# Reviewing minibinder swaps against an Imm33-like domain

A methionine on a beta strand sits at the heart of this site, with other nonpolar side chains close by and lysines and glutamates around them. The target was an Imm33-like domain-containing protein from an unclassified Hyphomonas, possibly a single domain of it, and the design was a helical minibinder of 91 residues. All structures were computed, and each effect reflects how a model judged the predicted interface rather than any measurement.

Target: MKDPSPVQTARIVFPPASAHPDILLAHSGLPEELAGWIRQYFLAAVAAGNRITPGEPVQVGWMLVEPRPEADGSLALWEPDFTAMPIVWTRGIDRTAWAFSQQRAVCDAMNTAPVFPSLRDGAVVSPGFAAIHDTFMMMREAPKGGNSGWQVKQLKDPAKEGTMLSLYEVALQTRAVLPYLALPPGTVVARTGVAVEIELGEKHLSSKDHPLLASLVRV

Starting binder: MKKFKKQMKELRKALESGDPSRAREILEELYEEAEEKGITLIKLFKLILAFFQNGDNFDEFFDELMNFDDDDDDFDDLADLFRKFFGLFSI

Below, residues numbered up to 91 belong to the binder, and all higher numbers belong to the target. The binder's third helix lay across the target's strands near that methionine, M137. Each variant was built on the running best and compared with it, beginning with the starting design.

## R24->K and L41->D

L41, early in helix 3, lay against A190, R191, T192 and A195 through E197, with a backbone hydrogen bond to E197. R24, in helix 2, only grazed I132 and D134. Computed binding dropped sharply, and the model could not place the variant with confidence. Aspartate probably suited this largely nonpolar patch poorly, especially beside the acidic E197.

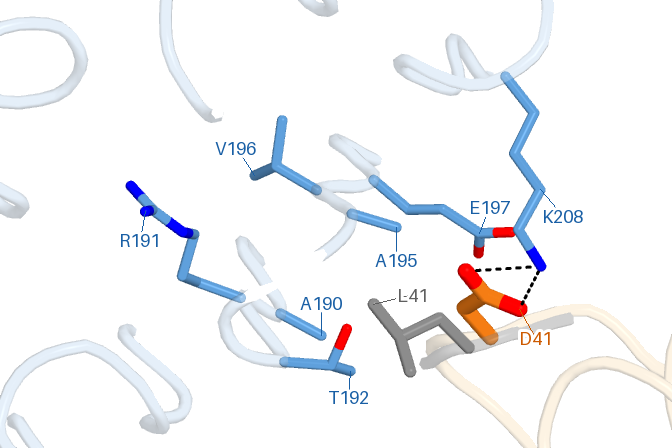
L41->D beside target A190, T192, A195 and E197, with the old side chain gray, the new one orange and the target blue. Here and below, any dashes link polar atoms that lie close in one sampled model; some don't hold up in repeat predictions, and the text doesn't count them.

## A23->N, L41->R, F45->Y and F52->M

Alongside L41, helix 3 set F45 against T135 through M137, L155, A190 and T192, and F52 against L155 and P158. A23 just brushed I132. This variant ranked far lower and had no reliable pose. Burying arginine's charge or tyrosine's hydroxyl could have been costly, but the four swaps could not be separated.

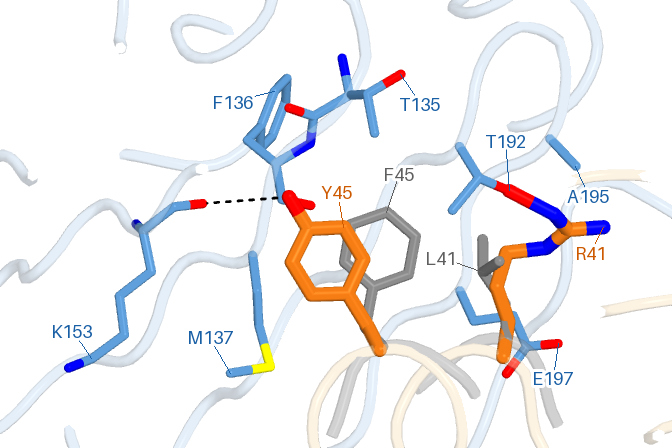
F45->Y and L41->R with target F136, M137, T192, A195 and E197.

## L15->K and K46->Y

L15, in helix 1, touched I132 and L155, while K46, in helix 3, rested on M137. Predicted binding held level, so the starting design stayed. In a shifted pose, Y46 still met M137, and K15 reached K156 and formed a salt bridge with D157. The binder's E35 lost its bridge to K208, which may have offset the gain.

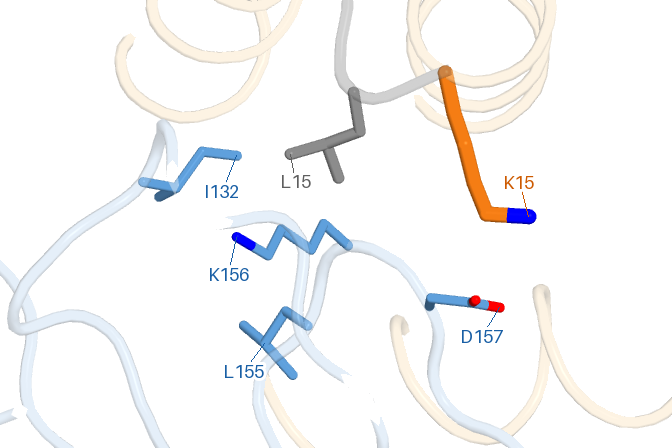
L15->K near target I132, L155, K156 and D157.

## F45->L and K46->M

These neighbors both touched M137, with the ring of F45 spreading over the surrounding patch. The variant scored above the start and became the running best, carrying both swaps forward.

L45 touched only M137 and A190, and M46 kept the M137 contact. The pose shifted, bringing the binder's L49 and F82 onto M137 as well. Flexible, nonpolar side chains may have let the helix settle more closely around this methionine, though neither swap was tested alone.

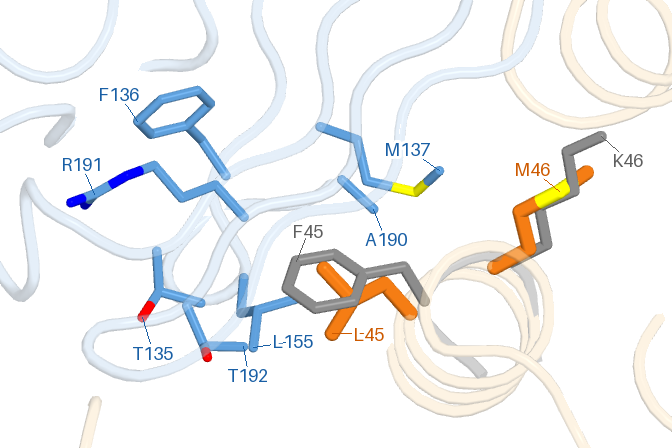
F45->L and K46->M around target F136, M137, L155 and A190.

## L27->M, L41->F, F86->Y and I91->F

L27, in helix 2, met T135 and L155, and L41 still sat by A190 and A195. Near the binder's C terminus, F86 skimmed Q151 and K153, and I91 skimmed G162. By the model, the variant was much less likely to bind, and no dependable pose emerged. A rigid ring may have fitted poorly at 41, although the other swaps could have contributed.

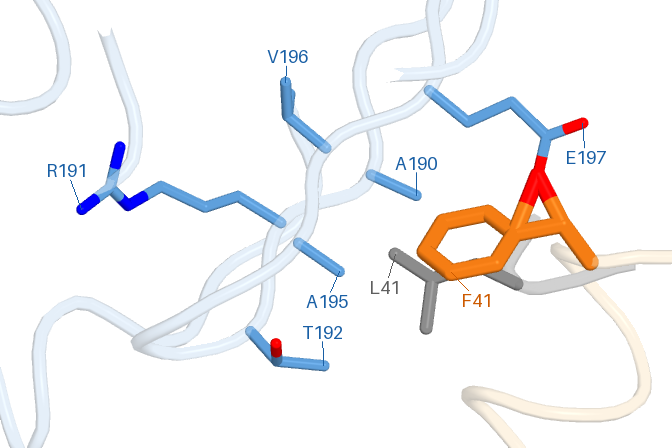
L41->F against target A190, T192, A195 and E197.

## T40->M and L41->Q

T40, in the loop before helix 3, leaned on H204, next to L41 and its patch. The pair was predicted to diminish binding greatly, leaving the pose uncertain. Glutamine is close to leucine in size, so its polarity was a plausible cause, as was the longer side chain at 40.

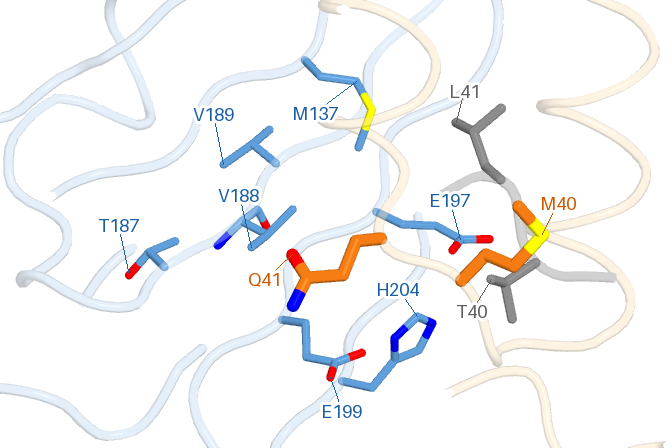
L41->Q and T40->M, laid onto the earlier pose, with target V188, E197, E199 and H204.

## L27->W, L41->S, I48->K and F82->M

L27 and the helix 3 residue I48 both touched L155, L41 covered A190 and A195, and F82, in helix 5, lay on M137 and M139. The variant fell far below the running best, with no convincing placement. Serine would leave much of leucine's space empty and lysine would put charge by L155, so several parts of the interface may have suffered together.

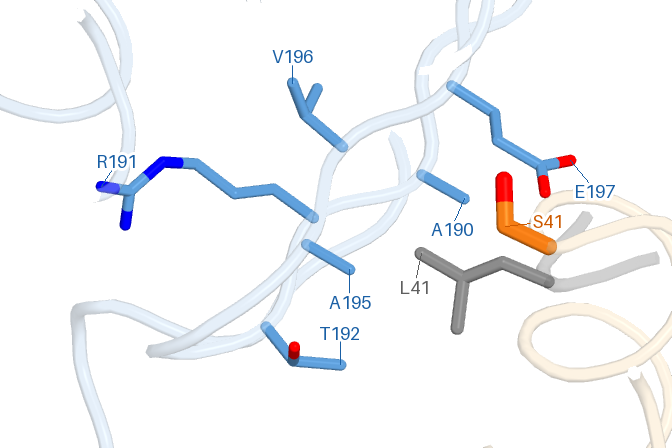
L41->S, laid onto the earlier pose, beside target A190, T192, A195 and E197.

## L11->M, I42->T, F52->P and A79->L

I42, in helix 3, touched V188, A190, E197 and E199, and its backbone bonded to E197. F52 met L155 and P158, A79 in helix 5 met M139 and G186, and L11 hardly reached L155. The ranking was essentially unchanged, and the swaps were not kept.

T42 retained the backbone bond and traded packing for hydrogen bonds to E197 and E199, which perhaps compensated. L79 moved onto V188, and M11 remained marginal. P52 had no lasting contact, suggesting that the ring at 52 was dispensable in this combination.

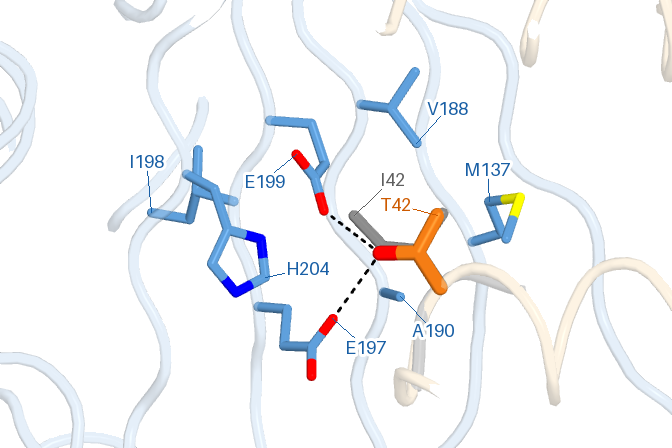
I42->T among target V188, A190, E197 and E199.

## R83->K and F89->L

R83, in helix 5, formed a salt bridge with E141, and F89, in the tail, made backbone hydrogen bonds with K160 and G162. Computed binding stayed about where it was, as did the running best. The pose shifted, K83 lost steady contact and L89 settled on M139. New packing elsewhere, including the binder's F75 on V188, may have balanced the losses.

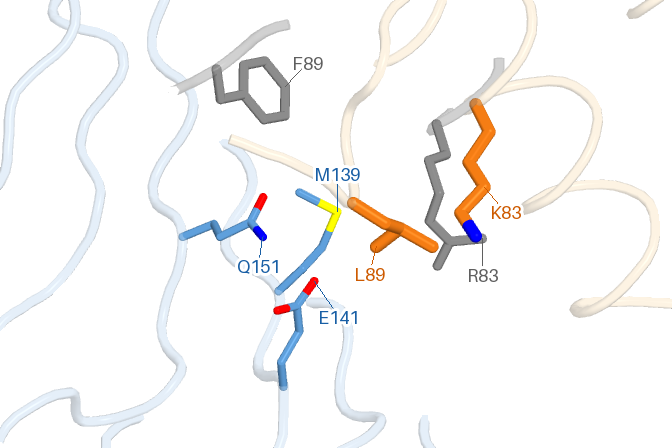
F89->L and R83->K with target M139, E141 and Q151, the old binder laid onto the new pose.

## I42->V, F86->R, L88->E and F89->R

I42 and F89 both made backbone bonds to the target, at E197 and at K160 and G162 respectively. L88 touched K160, and F86 lay at the edge of Q151 and K153. The variant ranked lower.

V42 kept most of the packing but lost the bond to E197. R86 brought positive charge close to K153, E88 came away, and R89 only brushed A159. Charge repulsion and lost backbone bonds were both plausible causes.

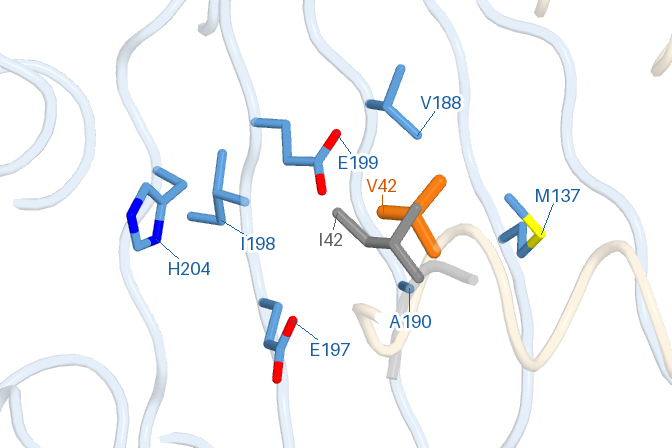
I42->V next to target V188, A190, E197 and E199.

## L11->K, M46->I, I48->V and F52->M

M46 lay on M137, I48 and F52 lay on L155, and F52 also reached P158. L11 was at the fringe of L155. Computed binding went down. I46 and V48 kept their partners, but M52 moved to K156, K11 made no steady contact, and the binder's L15 left I132. Thinner coverage of the nonpolar surface may have added up across the swaps.

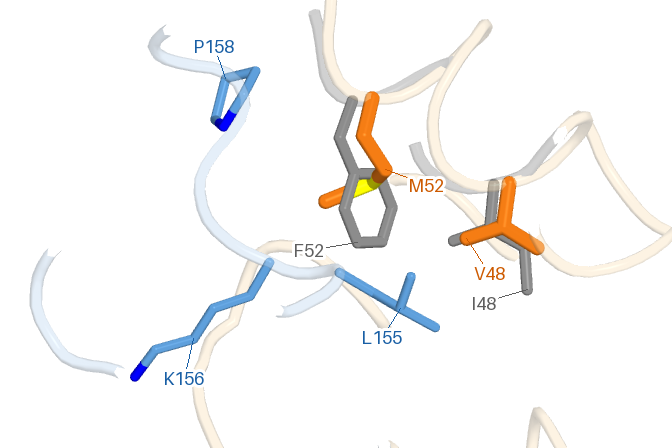
F52->M and I48->V by target L155, K156 and P158.

## L41->F and F52->V

These swaps sat at opposite ends of helix 3, where L41 covered the A190 patch and F52 touched L155 and P158. The variant scored far below the running best. Yet F41 kept all of leucine's contacts and added R191, while V52 moved to K156 and L15 left I132.

The contacts did not explain so large a drop. Since losing the ring at 52 had been tolerated before, phenylalanine's shape at 41 was the likelier cause.

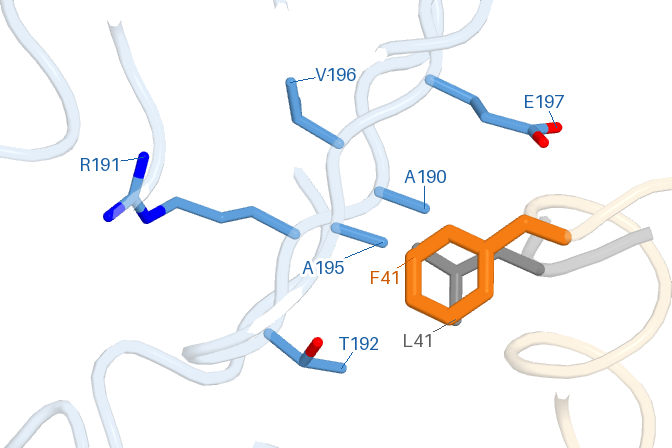
L41->F over target A190, R191, T192, A195 and E197.

## L15->N, L41->V, F82->R and F89->L

L15 touched I132 and L155, L41 occupied its usual patch, F82 covered M137 and M139, and F89 bonded to the K160 loop. The model rated this variant less likely to bind.

V41 held A190 and E197 but no longer reached T192, A195 or V196, suggesting it was too short. N15 bonded to the A131 backbone, L89 touched K153, and R82 left the methionines for V188 and a salt bridge with E199. The new polar contacts apparently did not repay the lost packing and the broken bridge between R83 and E141.

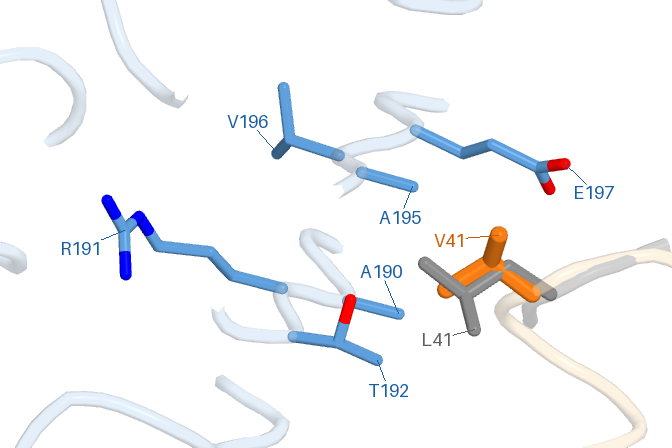
L41->V facing target A190, T192, A195, V196 and E197.

## L15->W and L49->Q

L15 met I132 and L155, while L49, in helix 3, spanned M137, K153 and L155. There was no clear change in predicted binding, and neither swap was kept. Q49 touched only K153, but W15 spread over T135, L155 and K156, and the binder's L45 gained L155. The added packing may have made up for what glutamine gave away.

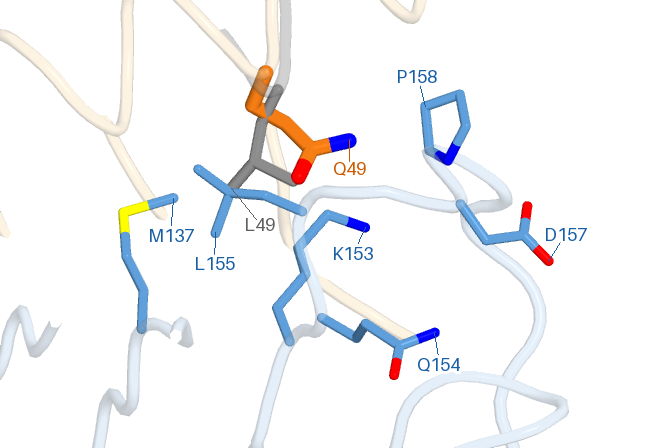
L49->Q near target M137, K153 and L155.

## L49->M and I91->Y

L49 linked M137, K153 and L155, whereas the terminal I91 scarcely touched G162. Together the swaps were predicted to boost binding, and the variant became the running best. M49 kept the same partners, and Y91 packed against E161 and hydrogen-bonded to it. Tyrosine's reach and hydroxyl offered the more visible explanation, but methionine may also have fitted more comfortably.

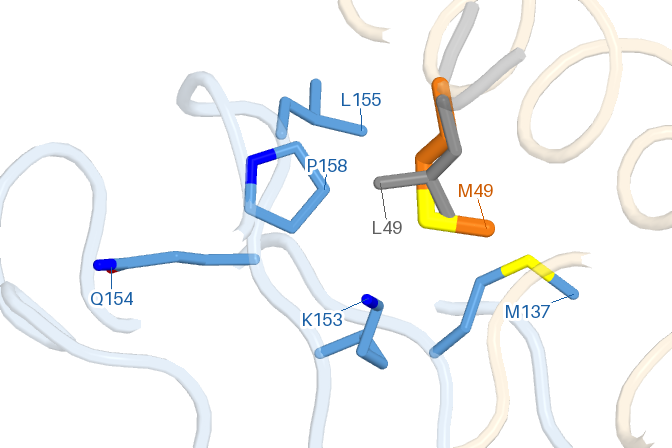
L49->M between target M137, K153 and L155.

## L15->I, R24->E, L45->M and G55->P

L15 touched I132, R24 formed a salt bridge with D134, and L45 met M137 and A190. G55, in helix 4, had no steady contact. Computed binding went up, and all four swaps entered the running best.

M45 added F136 and L155 to leucine's contacts, probably because its longer, flexible chain could follow the surface. E24 found a new salt bridge with R218, I15 stayed on I132, and P55 remained off the target. The gain could not be assigned to any one swap.

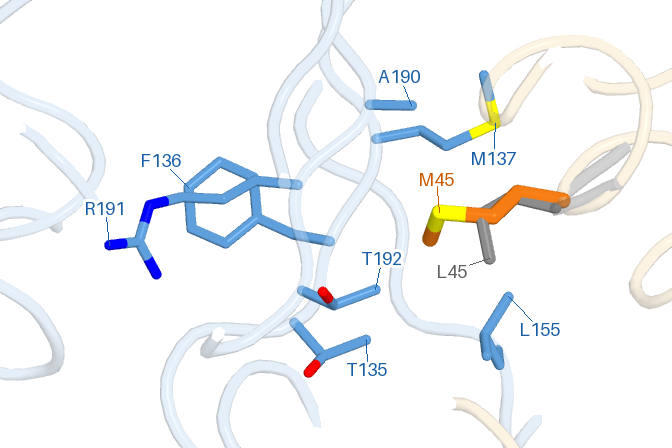
L45->M among target F136, M137, L155 and A190.

## K3->E and E35->D

K3, in helix 1, had no lasting target contact, and E35, in helix 2, formed a salt bridge with K208. The variant ranked level with the running best and was not adopted. E3 stayed clear of the target and D35 preserved the bridge, so either acid seemed able to reach the lysine.

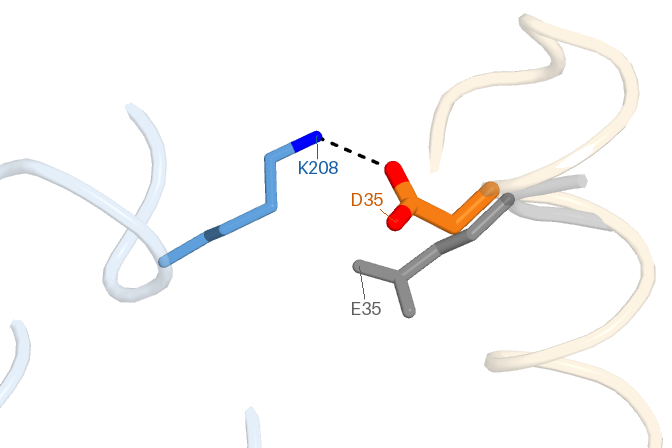
E35->D beside target K208.

## The resulting design

The overall best carried L15->I, R24->E, F45->M, K46->M, L49->M, G55->P and I91->Y. It ranked far above the start, with a confidently predicted interface.

Final binder: MKKFKKQMKELRKAIESGDPSRAEEILEELYEEAEEKGITLIKLMMLIMAFFQNPDNFDEFFDELMNFDDDDDDFDDLADLFRKFFGLFSY

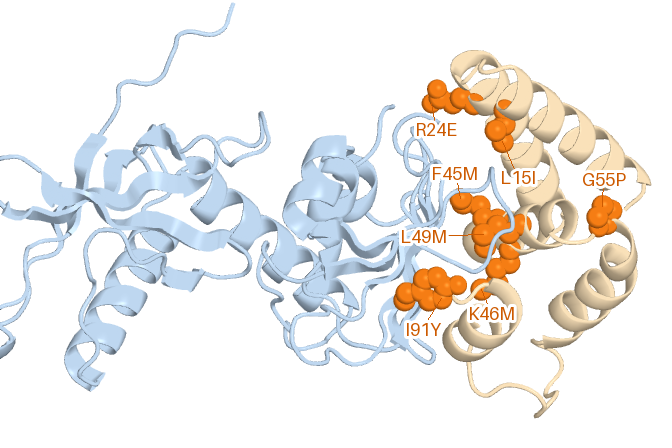
The whole final complex, with the target pale blue, the binder pale orange and side chains that differ from the start as orange spheres.

## What the predictions favored

Helix 3 carried the core of the interface. The strongest pattern was a preference for leucine at binder position 41, against A190, T192 and A195. Every variant with a charged, polar, aromatic or shorter residue there ranked lower, although each included other swaps. The backbones of 41 and 42 bonded to E197, with isoleucine at 42 adding packing and threonine tolerated in one combination.

Around M137 and L155, the predictions favored flexible, nonpolar side chains, ending with methionines at 45, 46 and 49, supported by I48 and F82. At the rim, the best design paired acids at 24 and 35 with R218 and K208, and tyrosine at 91 with E161. Positions 15 and 52 appeared more forgiving. The predictions argued against replacing L41, putting charge in place of the core's nonpolar packing, and adding positive charge beside K153.